Designing a minibinder against an aphid RNA-directed DNA polymerase

The binder covers a largely helical patch on an RNA-directed DNA polymerase from Aphididae. Leucines and phenylalanines lie there among small serines and threonines, and a tyrosine and an aspartate sit toward one end.

Target sequence: MVTSKKDLGVIFCSDLNFHNHIESICCRAFKTLGFVIRTLKNFKLATSLKTLYCSLVKSLLEYASVIWDPYTTADSSHLEQVQRRFFSSAANILGIQHNKHDYLSVSNKLGLISLVDRRMTANLMFLSKLINDSIDAPSLLSQVNFRVPPRSSRSCFPFLIPFHYTNYGKNNPIDRMMRLANEHPTLFSL

Starting minibinder, 66 residues long: SKERIKILRRAIRRIEKNQDIASKELLRLIAENPEARKKLSRMYRMVNSLFDDMIADLRFAIRALQ

The two are predicted to dock like this:
Amino acid sequence: MVTSKKDLGVIFCSDLNFHNHIESICCRAFKTLGFVIRTLKNFKLATSLKTLYCSLVKSLLEYASVIWDPYTTADSSHLEQVQRRFFSSAANILGIQHNKHDYLSVSNKLGLISLVDRRMTANLMFLSKLINDSIDAPSLLSQVNFRVPPRSSRSCFPFLIPFHYTNYGKNNPIDRMMRLANEHPTLFSL
Amino acid sequence: SKERIKILRRAIRRIEKNQDIASKELLRLIAENPEARKKLSRMYRMVNSLFDDMIADLRFAIRALQ
Repeated sequence: MVTSKKDLGVIFCSDLNFHNHIESICCRAFKTLGFVIRTLKNFKLATSLKTLYCSLVKSLLEYASVIWDPYTTADSSHLEQVQRRFFSSAANILGIQHNKHDYLSVSNKLGLISLVDRRMTANLMFLSKLINDSIDAPSLLSQVNFRVPPRSSRSCFPFLIPFHYTNYGKNNPIDRMMRLANEHPTLFSL
Repeated sequence: SKERIKILRRAIRRIEKNQDIASKELLRLIAENPEARKKLSRMYRMVNSLFDDMIADLRFAIRALQ
């Protein structure tokens, strides 16, 4: 049986599955987005739309994301749907032509990258700050498992990641950050 | 739990920065669009209420940890 409680403004389940939290913030984000779009539809100002979307809606979707970052594509897609709804609405307001379901031109014009890429960056930045003592959290730092790479290898993964039998262990944010760093060696450097 | 309090205070500062950005943009729109002042002022108040509620929740969480 899975139970839940709210801590740090995040809905925690006993198995560290953050689906309920992600569903909650998506619901709130869609409501706030609707409000922003309805209020600004007659102004046709890209800067105002972007500013209010980023400060009101995207900020909601990114609060504490290093804790709850989804491990399922379904939850990640749910978050991305909010930003795609913004792109669709903004394109209509601003008169930006695009192919159906292809928002690349809108995203480039507004300078907004995918939320999944932003979460990956946030995880890697948090891990880097933890290792470099920019974040004073020695209990978290003790969970990091360094690997000493061979002298001449750039492909050696910097972290040894313990095996976990349960979703609780697999969903641990520090282990996830180490997995992301190993998987993206061009984006992470010690 | 000093580590958790530091995390929450950092989150509050980030929310306050976003509130300032949104508030400044809405005040600029109000100044530039007097014909829509009533609608934009309603949005300004609702936006600030949203951020204030988020901050209050986190401040309550900090008090519970102290």

The binder meets this surface with its first two helices and the loop between them. All effects on binding described here, like the structures behind them, are computed and have not been measured. Each mutant is made from, and compared with, the best design so far, called the incumbent.

1. What does N18Y+A22W do in the binder's first helix? Predicted binding is far weaker, and the starting design stays. Binder N18 originally rests against target S55, while A22 grazes target L52 and S55. The mutant cannot be placed reliably on the target. Two aromatic rings may be too bulky here, but this pair does not separate their effects.

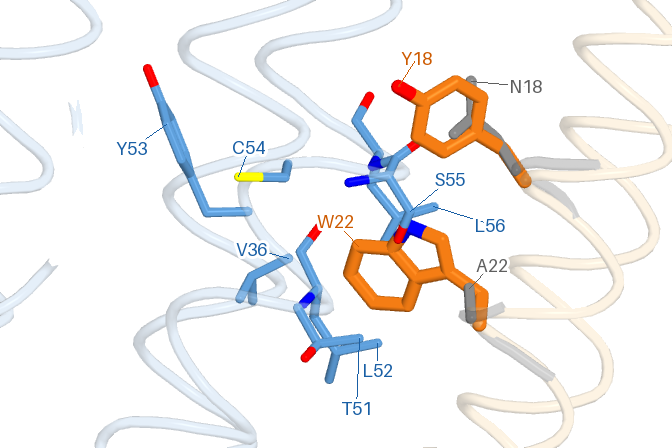
N18Y+A22W is laid onto the earlier design's pose, with old side chains gray, new ones orange, and target residues, including L52, S55 and L56, blue. Here and below, any dashes link polar atoms that lie close in one sampled model; the text counts only contacts that most of the models share.

2. How does M43V+A64M, in the second helix, compare? It performs about the same in silico and is not kept. Binder M43 touches target F35, V36 and T39, and the shorter valine loses V36. Position 64 makes no lasting contact with either side chain. Elsewhere, binder V47 gains target F35, while binder E3 and K39 lose contacts.

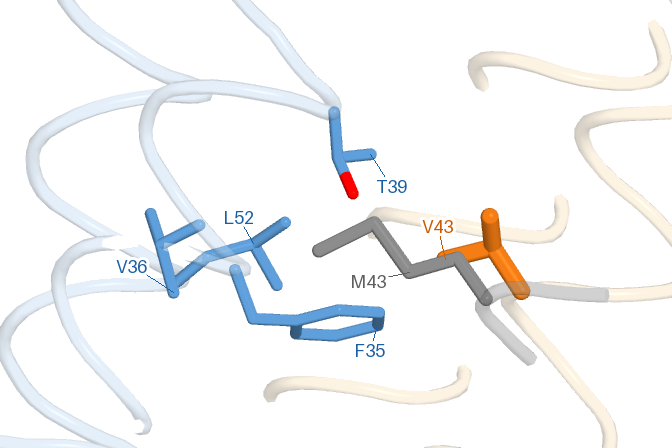
M43V is shown with target F35, V36, T39 and L52.

3. What happens with A22R? The mutant underperforms badly in silico and is dropped. Alanine lies just within reach of target L52 and S55, whereas arginine leaves no dependable model of the complex. A long, charged side chain probably cannot fit where the helices come so close.

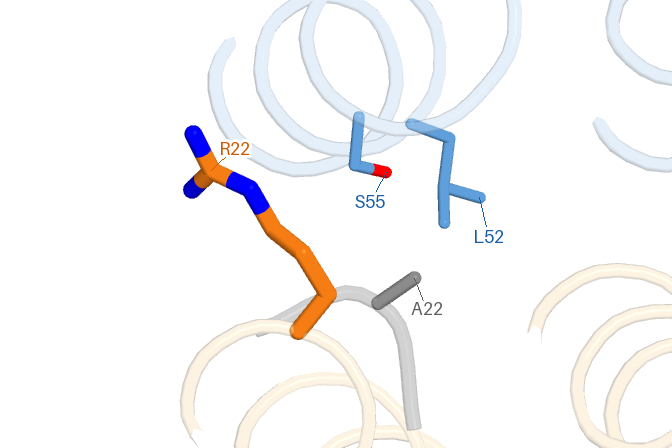
A22R is shown beside target L52 and S55.

4. Does L29M, in the first helix, alter predicted binding? It becomes stronger, and the mutant is the new incumbent. Leucine rests against target S48; methionine keeps that contact and also reaches target L40 and F43. Its flexible, unbranched chain seems better able to extend into this hydrophobic patch.

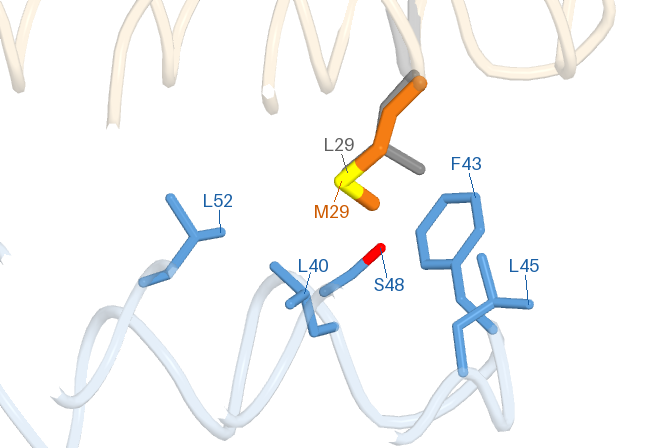
L29M is shown among target L40, F43, L45, S48 and L52.

5. What follows from L58F in the second helix? This mutant outperforms the incumbent in silico, so F58 is carried forward with M29. Leucine only brushes target L8 and Y63, while phenylalanine settles against target G9 and Y63. Glycine leaves its backbone accessible, which plausibly suits a flat ring. Binder V47 also gains target F35, although the salt bridge from binder K6 to target D136 disappears.

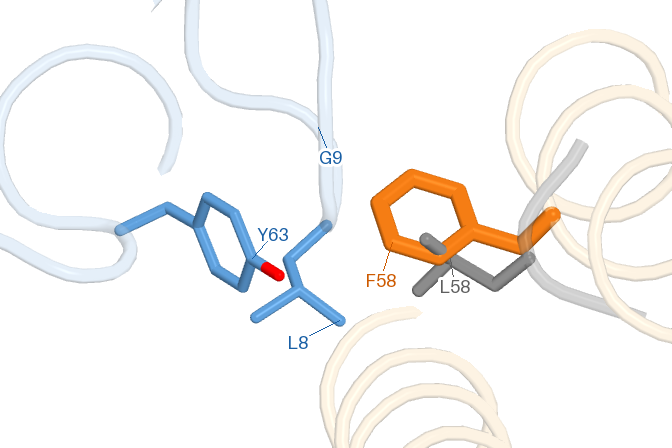
L58F is shown with target L8, G9 and Y63.

6. How does N18M fare? Predicted binding is much weaker, so asparagine stays. Methionine keeps the contact with target S55 and adds S59, while binder K39 loses its hydrogen bond to the backbone of target T39. A compact polar amide may suit these serines better than a longer, nonpolar chain.

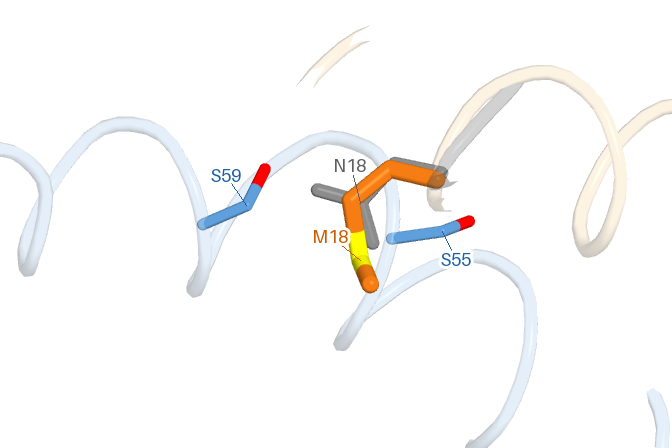
N18M is shown next to target S55 and S59.

7. What is the effect of K39L, early in the second helix? The mutant outperforms the incumbent in silico and takes its place. Lysine lies against target T39 and hydrogen-bonds to its backbone; leucine keeps only the packing. The contacts alone do not explain the gain, though a nonpolar side chain may suit the hydrophobic surroundings.

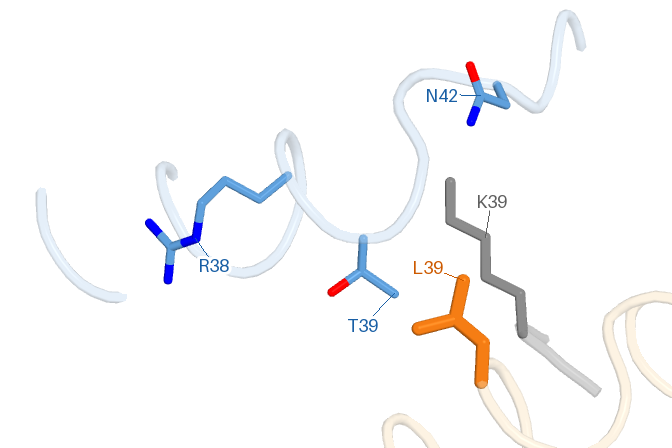
K39L is shown with target R38, T39 and N42.

8. Does E3Y, near the binder's amino terminus, make a difference? Predicted binding is essentially unchanged, and the replacement is left behind. In the incumbent, E3 has no persistent partner, and tyrosine merely skims target I135, D136 and A137. Binder M29 also slips away from target L40. Position 3 appears peripheral.

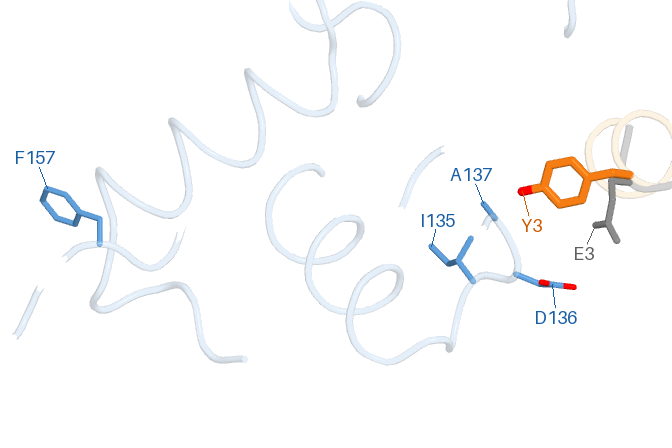
E3Y is shown near target I135, D136, A137 and F157.

9. What does M29L do now that L39 and F58 are in place? It makes predicted binding far weaker, and M29 is retained. Methionine here touches target L40 and S48, but leucine reaches only S48. Together with mutant 4, this suggests that reaching the target's hydrophobic residues matters at this position.

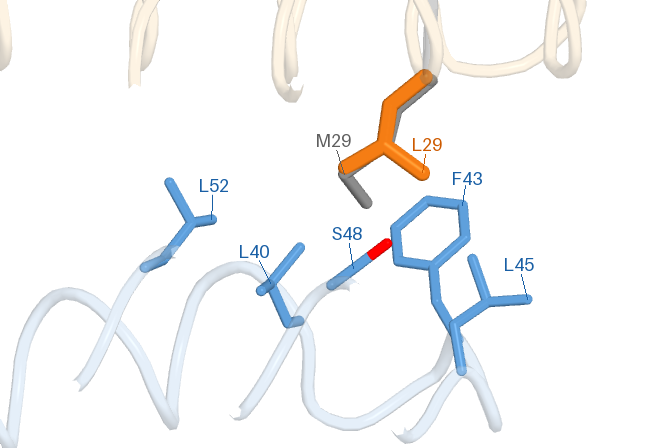
M29L is shown among target L40, F43, L45, S48 and L52.

10. How does the design respond to A22H? It underperforms by a wide margin in silico, and alanine stays. The light contact with target L52 and S55 gives way to a complex with no trustworthy arrangement. Histidine is shorter than arginine and usually neutral, so bulk is a likelier shared problem than charge.

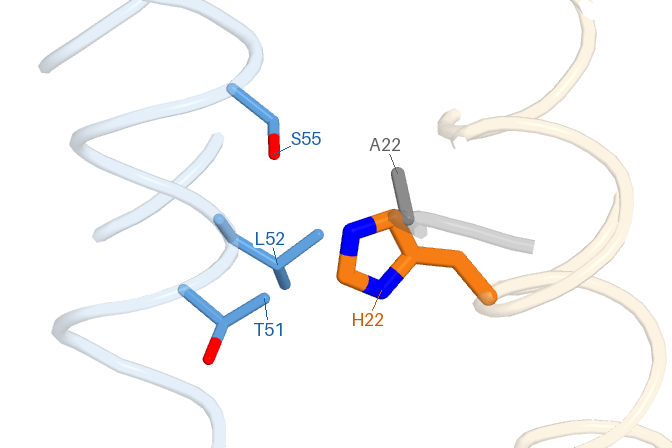
A22H is shown beside target T51, L52 and S55.

11. What comes of R4A in the first helix? Much weaker predicted binding results, and the incumbent stands. Arginine forms a salt bridge with target D7, whereas alanine holds no stable contact. Binder E3 and K6 regain contacts with target A137 and D136, respectively, and binder R10 comes near the similarly charged target K129. Losing the charge pair with D7 is probably the main cost.

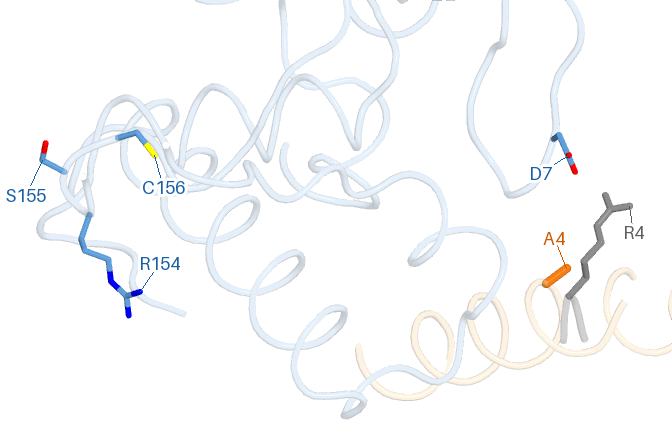
R4A is shown with target D7, R154, S155 and C156.

12. What does N18Y do without a second replacement? The mutant underperforms in silico and is discarded. Like methionine, tyrosine touches target S59 as well as S55, and here binder M29 loses target L40. Both larger side chains add a local contact while one elsewhere disappears, suggesting that they disturb how the binder sits.

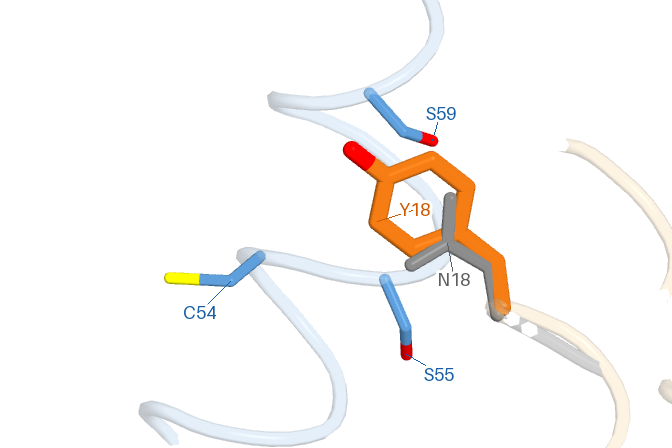
N18Y is shown next to target C54, S55 and S59.

13. Where does L40F+M46A, in the second helix, leave the design? Predicted binding is stronger, and both replacements join the incumbent. Binder L40 touches only target F43, while F40 spans target T39, F43 and L45. Position 46 still meets target F35 as alanine. Binder M29 and M43 both gain target L52, and binder R4 gains target L8, although binder N33 loses target F43. The ring may fill space while alanine allows a closer approach, but neither replacement is tested alone.

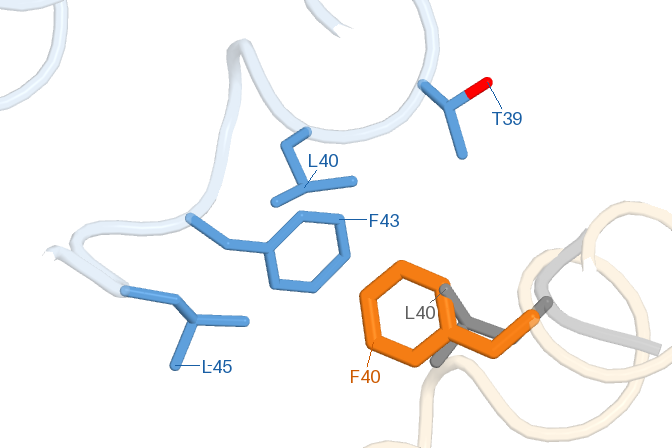
L40F is shown with target T39, L40, F43 and L45.

14. How much does E25S, in the first helix, matter? The mutant roughly ties with the incumbent in silico and is not adopted. Glutamate hydrogen-bonds to target S48 and lies against S48 and T51. Serine retains only T51, and binder R4 loses target L8. The hydrogen bond seems to add little, perhaps because water can substitute for it.

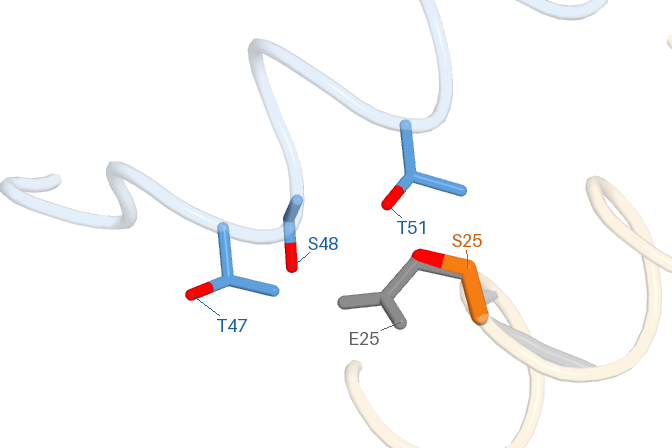
E25S is shown near target T47, S48 and T51.

15. What results from L39E+M43A? Predicted binding stays about level, and the incumbent remains. Binder L39 rests on target T39 and F43, and M43 on target F35, V36, T39, L40 and L52; their replacements make only glancing contacts. Meanwhile, binder R14 gains a hydrogen bond to the backbone of target S59, and binder V47 gains target F35. These may compensate, but the contacts do not fully explain why so much packing can be spared.

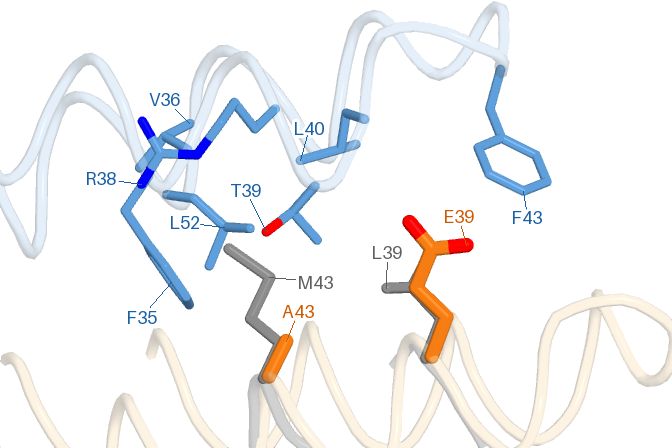
L39E+M43A is shown with target F35, V36, R38, T39, L40, F43 and L52.

16. Does R14K, in the first helix, shift the balance? There is no appreciable change in predicted binding, so arginine stays. It only grazes target Y63, and lysine keeps the positive charge without any lasting contact. That faint touch appears dispensable.

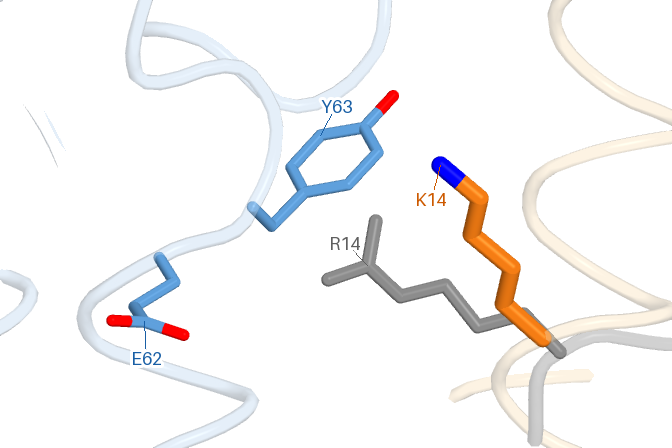
R14K is shown beside target E62 and Y63.

The best design overall is mutant 13, which carries L29M+K39L+L40F+M46A+L58F. Its predicted binding is far stronger than that of the starting design, and its interface is modelled with confidence.

Final sequence: SKERIKILRRAIRRIEKNQDIASKELLRMIAENPEARKLFSRMYRAVNSLFDDMIADFRFAIRALQ

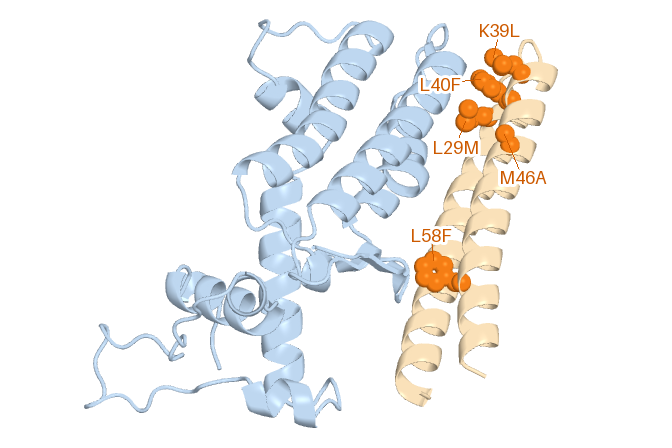
The whole final complex is shown with the target pale blue, the binder pale orange, and side chains that differ from the start as orange spheres.

The predictions favor a binder that covers this target's hydrophobic patch and pairs a charge beside it. The clearest preferences are for arginine at binder position 4, opposite target D7, and flexible methionine at 29, reaching target L40. They also favor an aromatic ring at 58 against target G9 and Y63, and leucine over lysine at 39. Phenylalanine at 40, against target T39, F43 and L45, is favored together with alanine at 46. Binder L26, V47 and F51 add nonpolar packing on target L52 and L56, though their importance is untested.

Near target S55, the predictions favor small side chains: asparagine at binder position 18 and alanine at 22. They argue against adding bulk at either site, trimming R4 to alanine, or returning to leucine at 29. Binder positions 3, 14 and 25 tolerate the replacements tried, as do 43 and 64 within paired changes, so a contact seen in a model is not necessarily one on which predicted binding depends.